Q: How does a helical binder grip a site made of exposed strands, loops and a short stretch of helix, where greasy side chains need covering and polar groups need partners to replace water? The target is a cyclic-phosphate processing Receiver domain-containing protein, and the binder is an 80-residue minibinder.

Target: MYVMIDDLRDINKFTSDYVRDDEKLVLRTFEDGMNFVKHTNLTDITLFMDNDLGDDVGREGYDILSHAIDHRNFPRTVVLVTSNPVGHSKMALLLSHSGQYKRVGSIFMRYDTCRTSM

Starting binder: SIERLVMAALASYGMVAMVIEGGRNSTASSPAGLQFLSRVRRAIRRFLRKEKGMTDADEIDARVDEMVRYVAQMINELSQ

A model of the two together, with the target as the first chain:
């Protein structure tokens, strides 16, 4: 399943035409993104993560991703789609420091053995 | 940077998910990997012409080669 947390981008720009609509989910706000990661096991999810969500009080995608990682709810793959270099670096550092991900550019792929803490 | 340009090209043609799945399942030099890289090459060429407005064939070809090599490296890194 592919999930995008981004206030503007089109998930179909990132997925192939092969990916069915029931395998995709777009979350446009901080609240929807945060509620999703709090209530959903992300183990089998590829997450397209933006930082700048247009939130009225400046809550960011970093805060959503930090919550998931802090609660050991590790997406199978994270793709950092933000153009904000500060937000990109903060989230990249978060994922790298978790010890759970191999990094290839903006793509962070979870090691296969990282399910032990769920 | 080359990574950002590659990601923009792949996203213009819905190929980011395919790079991720390809890296899980095979190397860039496998038959499936080579077939996929042929599709990537055509997409990158179109991206440089249509989205970036490049017109010089030699400059396009050099940039396509560089970007395709980067995608091949991404696939091989993801497959490890």

A: The structures and binding effects here all come from computation rather than measurement. At the start, binder residues A11, G14, V16 and A17 gather around target K13, F14 and T15. Binder I20, M74 and L78 cover a strand surface that includes target V104, I107 and M109, while binder E3, E21 and R24 supply hydrogen bonds.

Q: With that binder as the working design, what's the binding verdict on E3Q+M74Y+Q80I?

A: Unfavorable: weaker predicted binding. Binder E3 normally hydrogen-bonds to target S106, M74 rests on target V104, and Q80 has a backbone hydrogen bond with target K102. The mutant cannot be placed reliably, so which contact suffers is unknown.

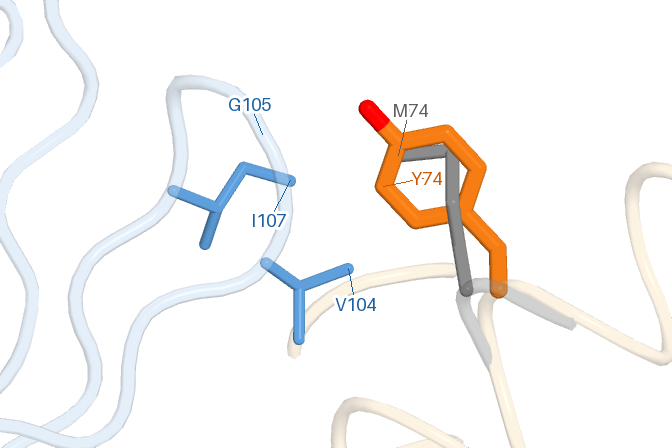
M74Y beside target V104, G105 and I107, with the old side chain gray, the new one orange and target residues blue. Here and below, any dashes link polar atoms that lie close in one sampled model; the text goes by what most predictions agree on, which may be fewer bonds.

Q: Is the Y70G+M74R+E77V mutant better, worse or a tie?

A: Worse, as modelled, and its position is uncertain. Binder M74 and E77 lie against target V104, while Y70 grazes target G105. Arginine may suit that greasy spot poorly, and glycine could destabilize the binder's fourth helix.

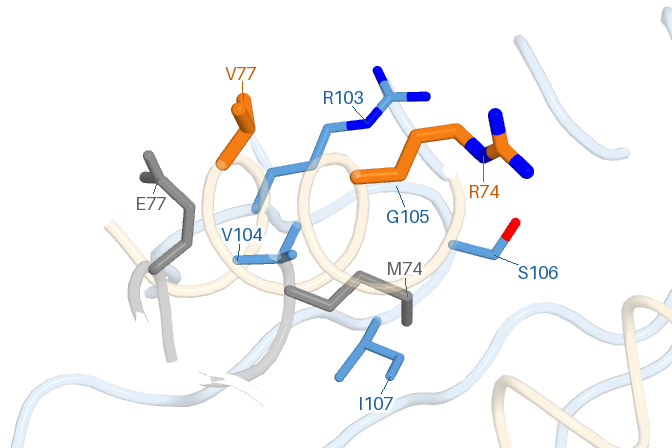
E77V+M74R laid onto the earlier design's pose, near target R103 through I107.

Q: What's the binding outcome of E3Y+M18L+R24E?

A: A predicted reduction. Binder R24 sits near the like charge of target R76, so reversal looks attractive, but it also hydrogen-bonds to target T77 and leans on target M109. Those contacts are at risk, as are the bonds from binder E3; M18 only brushes target S16. No dependable structure separates the effects.

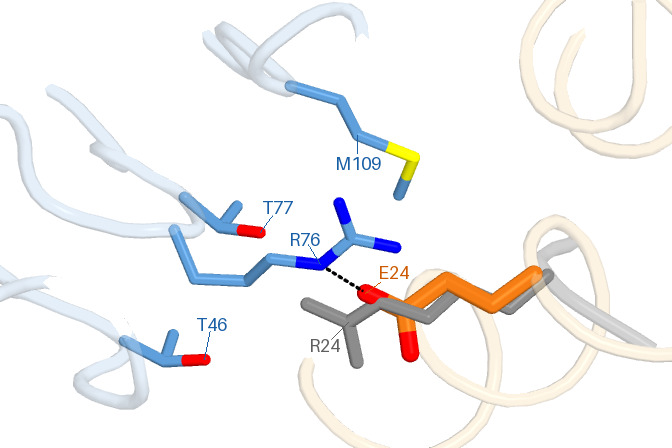
R24E among target T46, R76, T77 and M109.

Q: Does A11M+E77P strengthen or weaken the complex?

A: It is predicted to weaken it, leaving no clear docking arrangement. Binder A11 fits against target F14, where methionine may be too long. Proline, lacking a backbone NH, could distort the helix where binder E77 meets target K102 and V104.

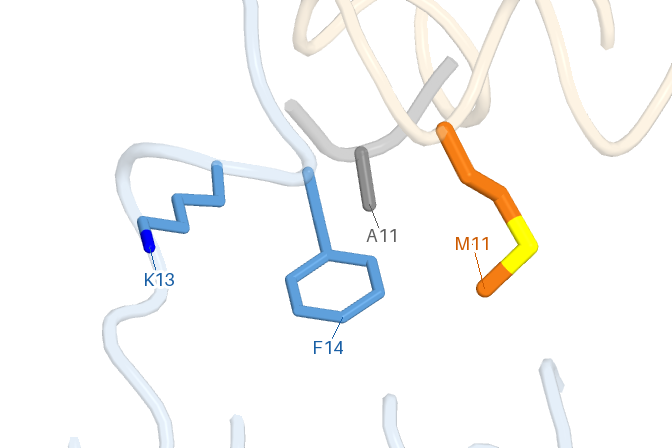
A11M next to target K13 and F14.

Q: Tell me whether L10Q+A17P affects binding.

A: It seems to: computed binding weakens. Binder L10 hardly reaches target K13, but binder A17 shares a backbone hydrogen bond with target F14. Proline plausibly disrupts that pairing, though the mutant's geometry is unresolved.

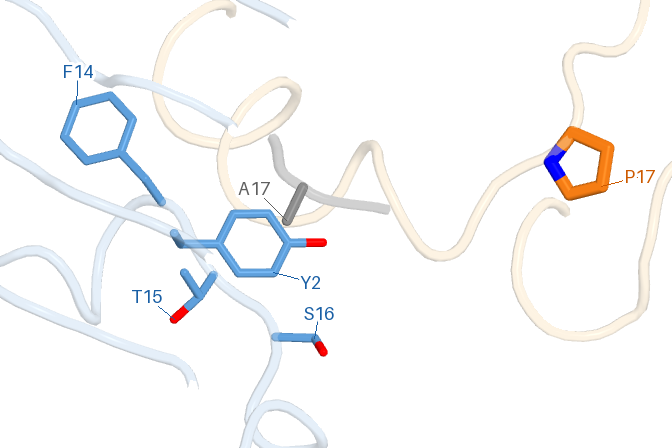
A17P laid onto the earlier design's pose, with target Y2, F14, T15 and S16.

Q: Say what E21Y+S79N+Q80H does to the interaction.

A: It loosens the predicted interaction, and no trustworthy complex emerges. Tyrosine removes the binder carboxylate that hydrogen-bonds to target Y2, a possible cost. The other substitutions alter the binder's tail beside target K102.

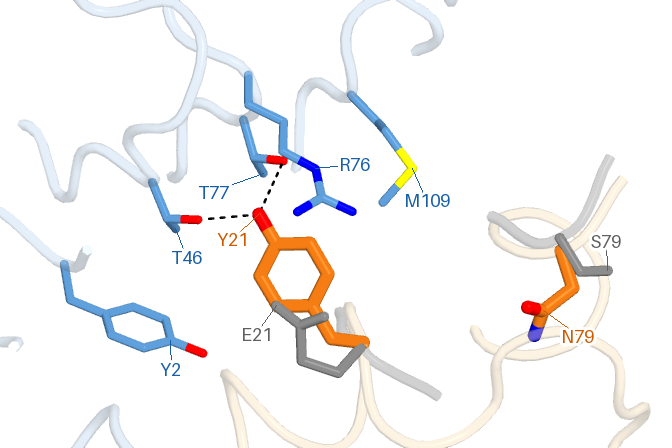
E21Y+S79N, with target Y2, T46, R76, T77 and M109.

Q: What's the verdict on M15L+S79Q?

A: Unfavorable: binding is expected to weaken. Binder M15 only skims target K13 and F14, and S79 skims target K102. Such marginal contacts don't explain the loss, and the new ones are uncertain.

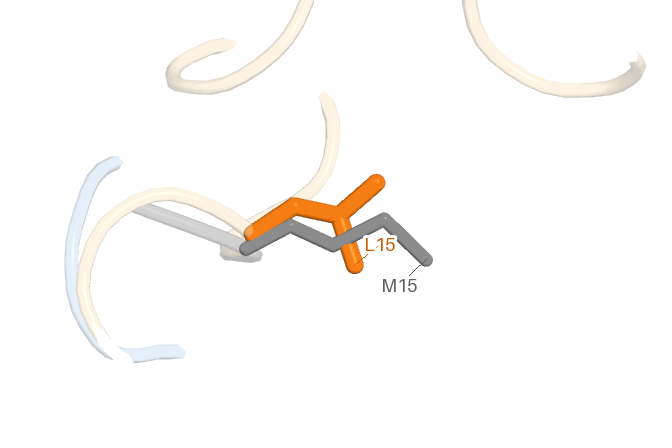
M15L, with no target residue close enough to draw.

Q: How would you tag E3F+M7G+G14L: better, worse or tie?

A: Worse, by prediction, with no settled placement. Phenylalanine cannot reproduce the side-chain hydrogen bonding of binder E3, and glycine removes a faint touch on target V79. Binder G14, in a loop, pairs with the backbone of target K13 and may need a conformation that leucine resists.

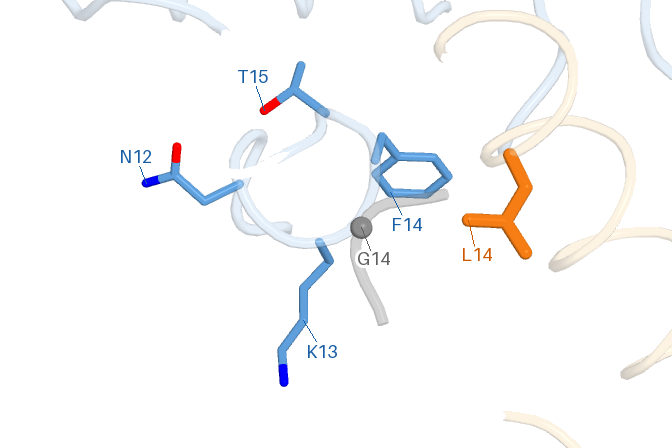
G14L laid onto the earlier design's pose, beside target N12 through T15.

Q: What's the outcome of M7A+L78Y?

A: A reduction in modelled binding. Binder M7 is peripheral, but L78 nestles among target V104, I107 and M109. A larger ring with a polar tip may fit that patch badly, although the model cannot say where it lands.

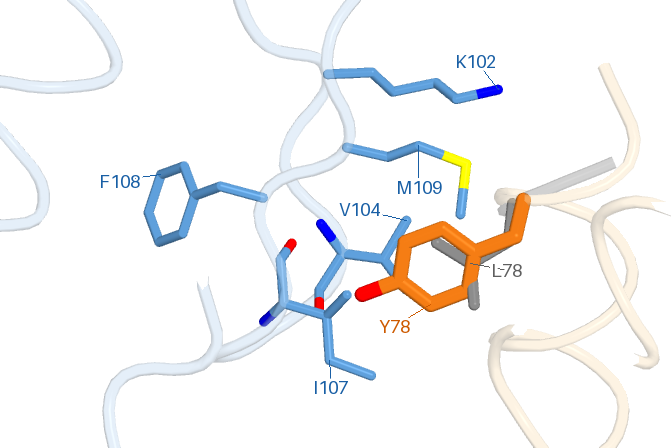
L78Y laid onto the earlier design's pose, near target K102, V104, I107 and M109.

Q: Does E3D+I60V strengthen or weaken the complex?

A: It strengthens the predicted complex and becomes the working design. Binder D3 keeps the contact with target G105 and the hydrogen bonds to target S106, and binder M74 now reaches target I107. The shorter acid may let the helices settle closer, but V60, away from the interface, could also contribute.

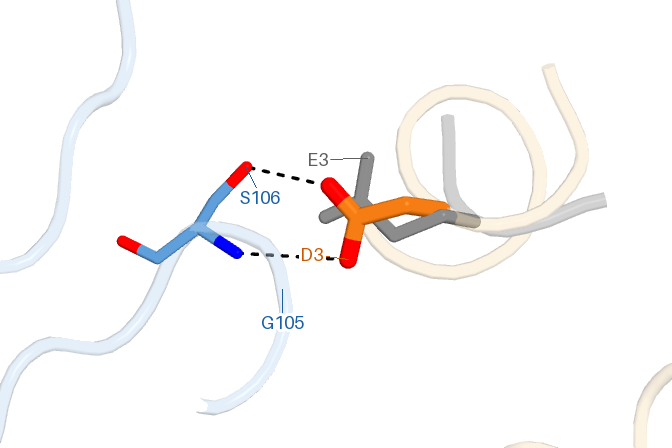
E3D beside target G105 and S106.

Q: Does D3E+R24E+S79A affect binding?

A: It seems to: predicted binding weakens, and the arrangement becomes doubtful. Binder position 3 reverts, S79 shrinks near target K102, and the arginine contacting target T77 and M109 is gone. R24E has now appeared in two losing mutants, though never alone.

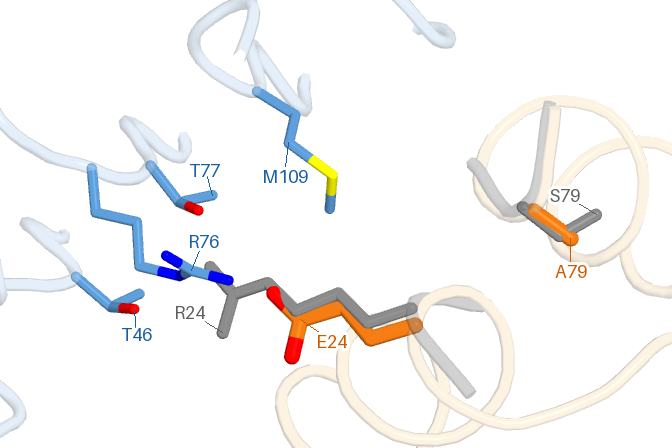
R24E+S79A, with target T46, R76, T77 and M109.

Q: What does D3E+G22L+F36L do to the interaction?

A: Nothing notable; the modelled interaction holds, and the working design stays. Binder E3 bonds to target S106 as D3 does, and the other positions have no steady target contact. Binder M74 loses target I107, so that contact may depend on D3 without being decisive.

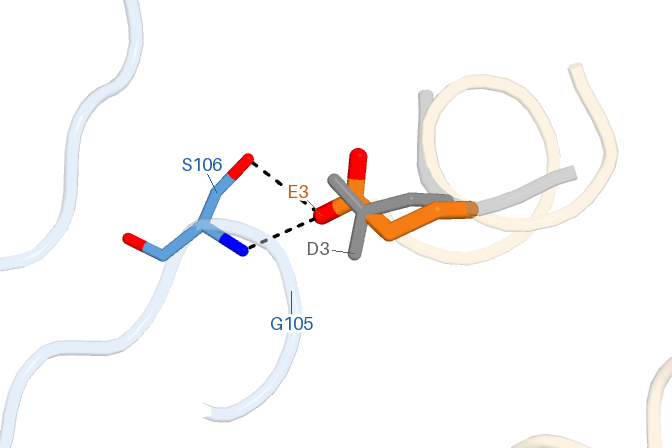
D3E beside target G105 and S106.

Q: What's the binding verdict on D3K+V16I?

A: Strongly unfavorable: much weaker predicted binding, without a credible bound structure. Lysine cannot accept hydrogen bonds from target S106 as an acid can. Isoleucine may also crowd target F14, which binder V16 meets through both packing and backbone bonding.

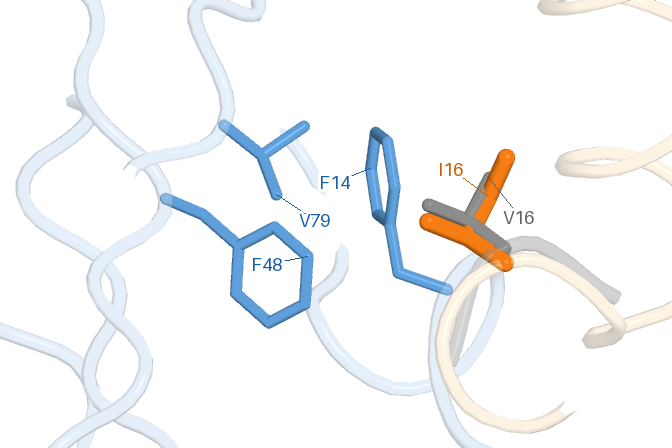
V16I near target F14, F48 and V79.

Q: Better, worse or tie for A17Y+V60I?

A: Worse in the prediction. Binder A17 sits against target Y2 and T15, and tyrosine demands more room there, while V60I undoes an earlier substitution outside the interface. With the mutant's placement unclear, neither can take the blame.

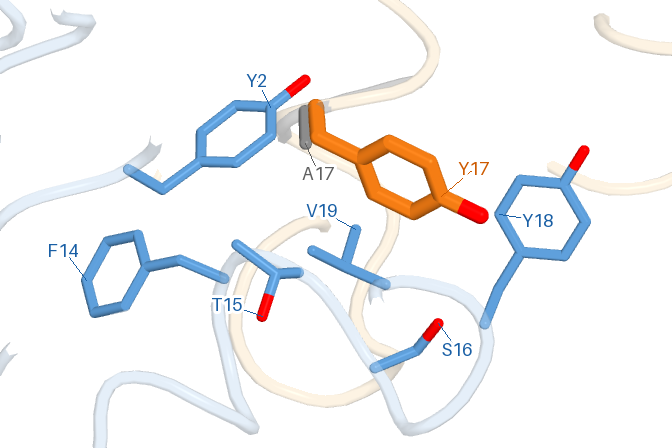
A17Y among target Y2, F14, T15 and V19.

Q: What's the binding outcome of A11W+E21M+R24N?

A: A large predicted reduction. Tryptophan may clash with target F14, methionine gives up the carboxylate that bonds to target Y2, and asparagine may be too short for target T77 and M109. These are inferences from the old contacts, since the new ones are unresolved.

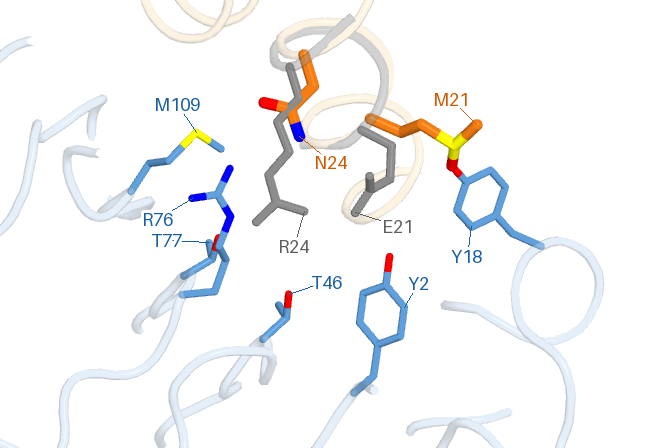
R24N+E21M near target Y2, T46, R76, T77 and M109.

Q: Does R4Q+G22L+R63L strengthen or weaken the complex?

A: It strengthens it, as computed, and all three carry forward. Binder R4 touches target S83 and bonds to its backbone; Q4 lets go, while binder R24 gains a hydrogen bond to target T46. Neither leucine steadily contacts the target. L22 may stabilize the second helix, but it also appears in the earlier tie.

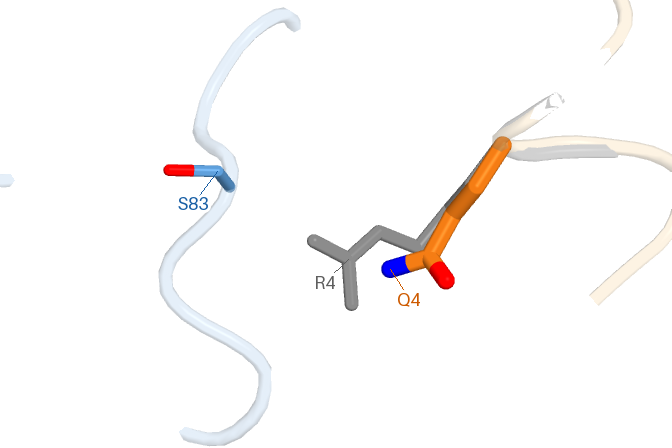
R4Q beside target S83.

Q: Tell me whether I2E+A17Y affects binding.

A: It seems to: predicted binding improves, and both join the working design. Binder Y17 keeps alanine's contacts with target Y2, T15 and the F14 backbone, and extends to target V19; binder E2 has no steady partner. The added coverage may help, but A17Y loses when paired with V60I on the earlier design, so the accompanying residues apparently matter.

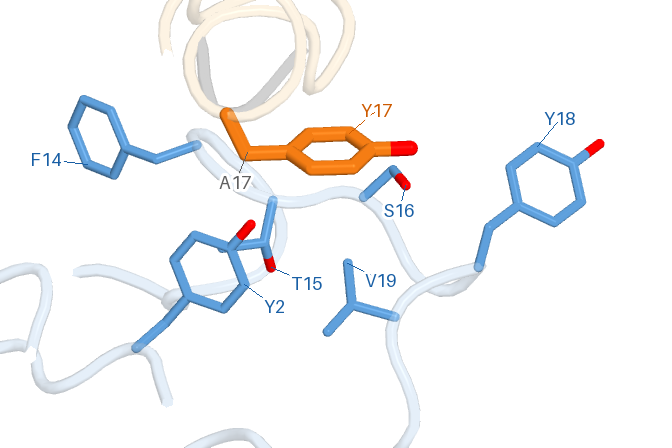
A17Y with target Y2, F14, T15 and V19.

Q: Say what A11E+L78Y does to the interaction.

A: It loosens the modelled interaction greatly. Binder Y78 keeps leucine's packing partners and trades a hydrogen bond with target K102 for bonds to the backbone of target V104 and I107. Binder M7 and R24 gain packing too. However, binder E11 puts a charge against target K13 and F14, and binder G14 loses its backbone bond to target K13. That loss, or the cost of stripping water from polar groups, may outweigh the additions.

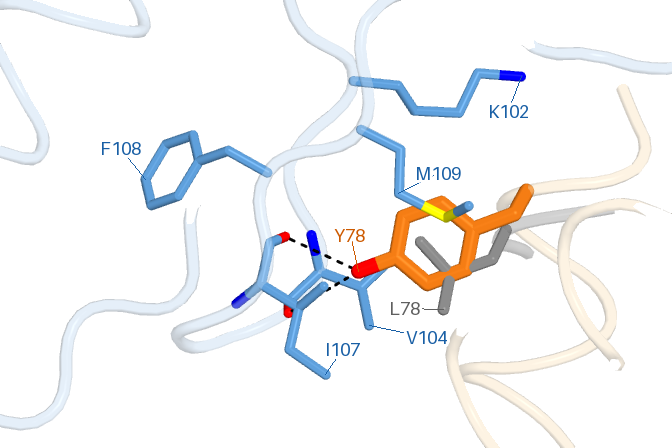
L78Y among target K102, V104, I107 and M109.

Q: What's the verdict on L34R+Q35E?

A: Favorable: stronger predicted binding, so both are kept. These positions in the binder's third helix have no steady target contact before or after, so contacts don't explain the gain. The charged residues might suit the binder's own surface better.

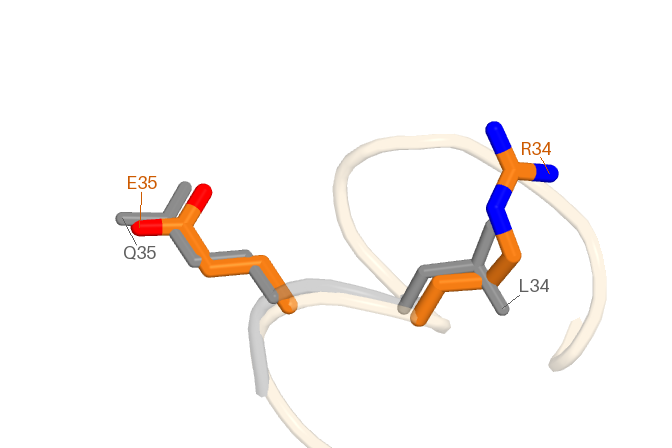
L34R+Q35E, with no target residue close enough to draw.

Q: Which design comes out best overall?

A: The one carrying I2E+E3D+R4Q+A17Y+G22L+L34R+Q35E+I60V+R63L. It is predicted to bind far better than the start, with a confidently modelled interface.

Final binder: SEDQLVMAALASYGMVYMVIELGRNSTASSPAGREFLSRVRRAIRRFLRKEKGMTDADEVDALVDEMVRYVAQMINELSQ

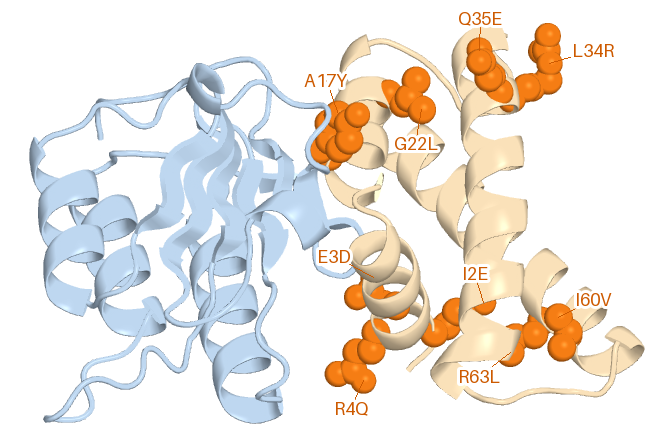
The whole final complex, with the target pale blue, the binder pale orange and side chains that differ from the start as orange spheres.

Q: What does this target want from a binder?

A: The predictions favor an acid at binder position 3, aspartate in the best design, for target S106. They favor compact A11, G14 and V16 around target K13 and F14, with backbone pairing intact, while binder position 17 can, in a suitable background, hold a tyrosine reaching target V19. Nonpolar binder I20, M74 and L78 cover the strand surface around target I107, and binder E77 and Q80 bond to target K102. Binder E21 offers a carboxylate to target Y2, and R24 a long hydrogen-bond donor to target T46 and T77.

The predictions disfavor mutants with interface prolines, lysine at binder position 3, bulk or charge at 11, shorter replacements at 24, or tyrosine at 78. Every mutant combines substitutions, so these preferences remain inferences, and positions away from the interface deserve attention too.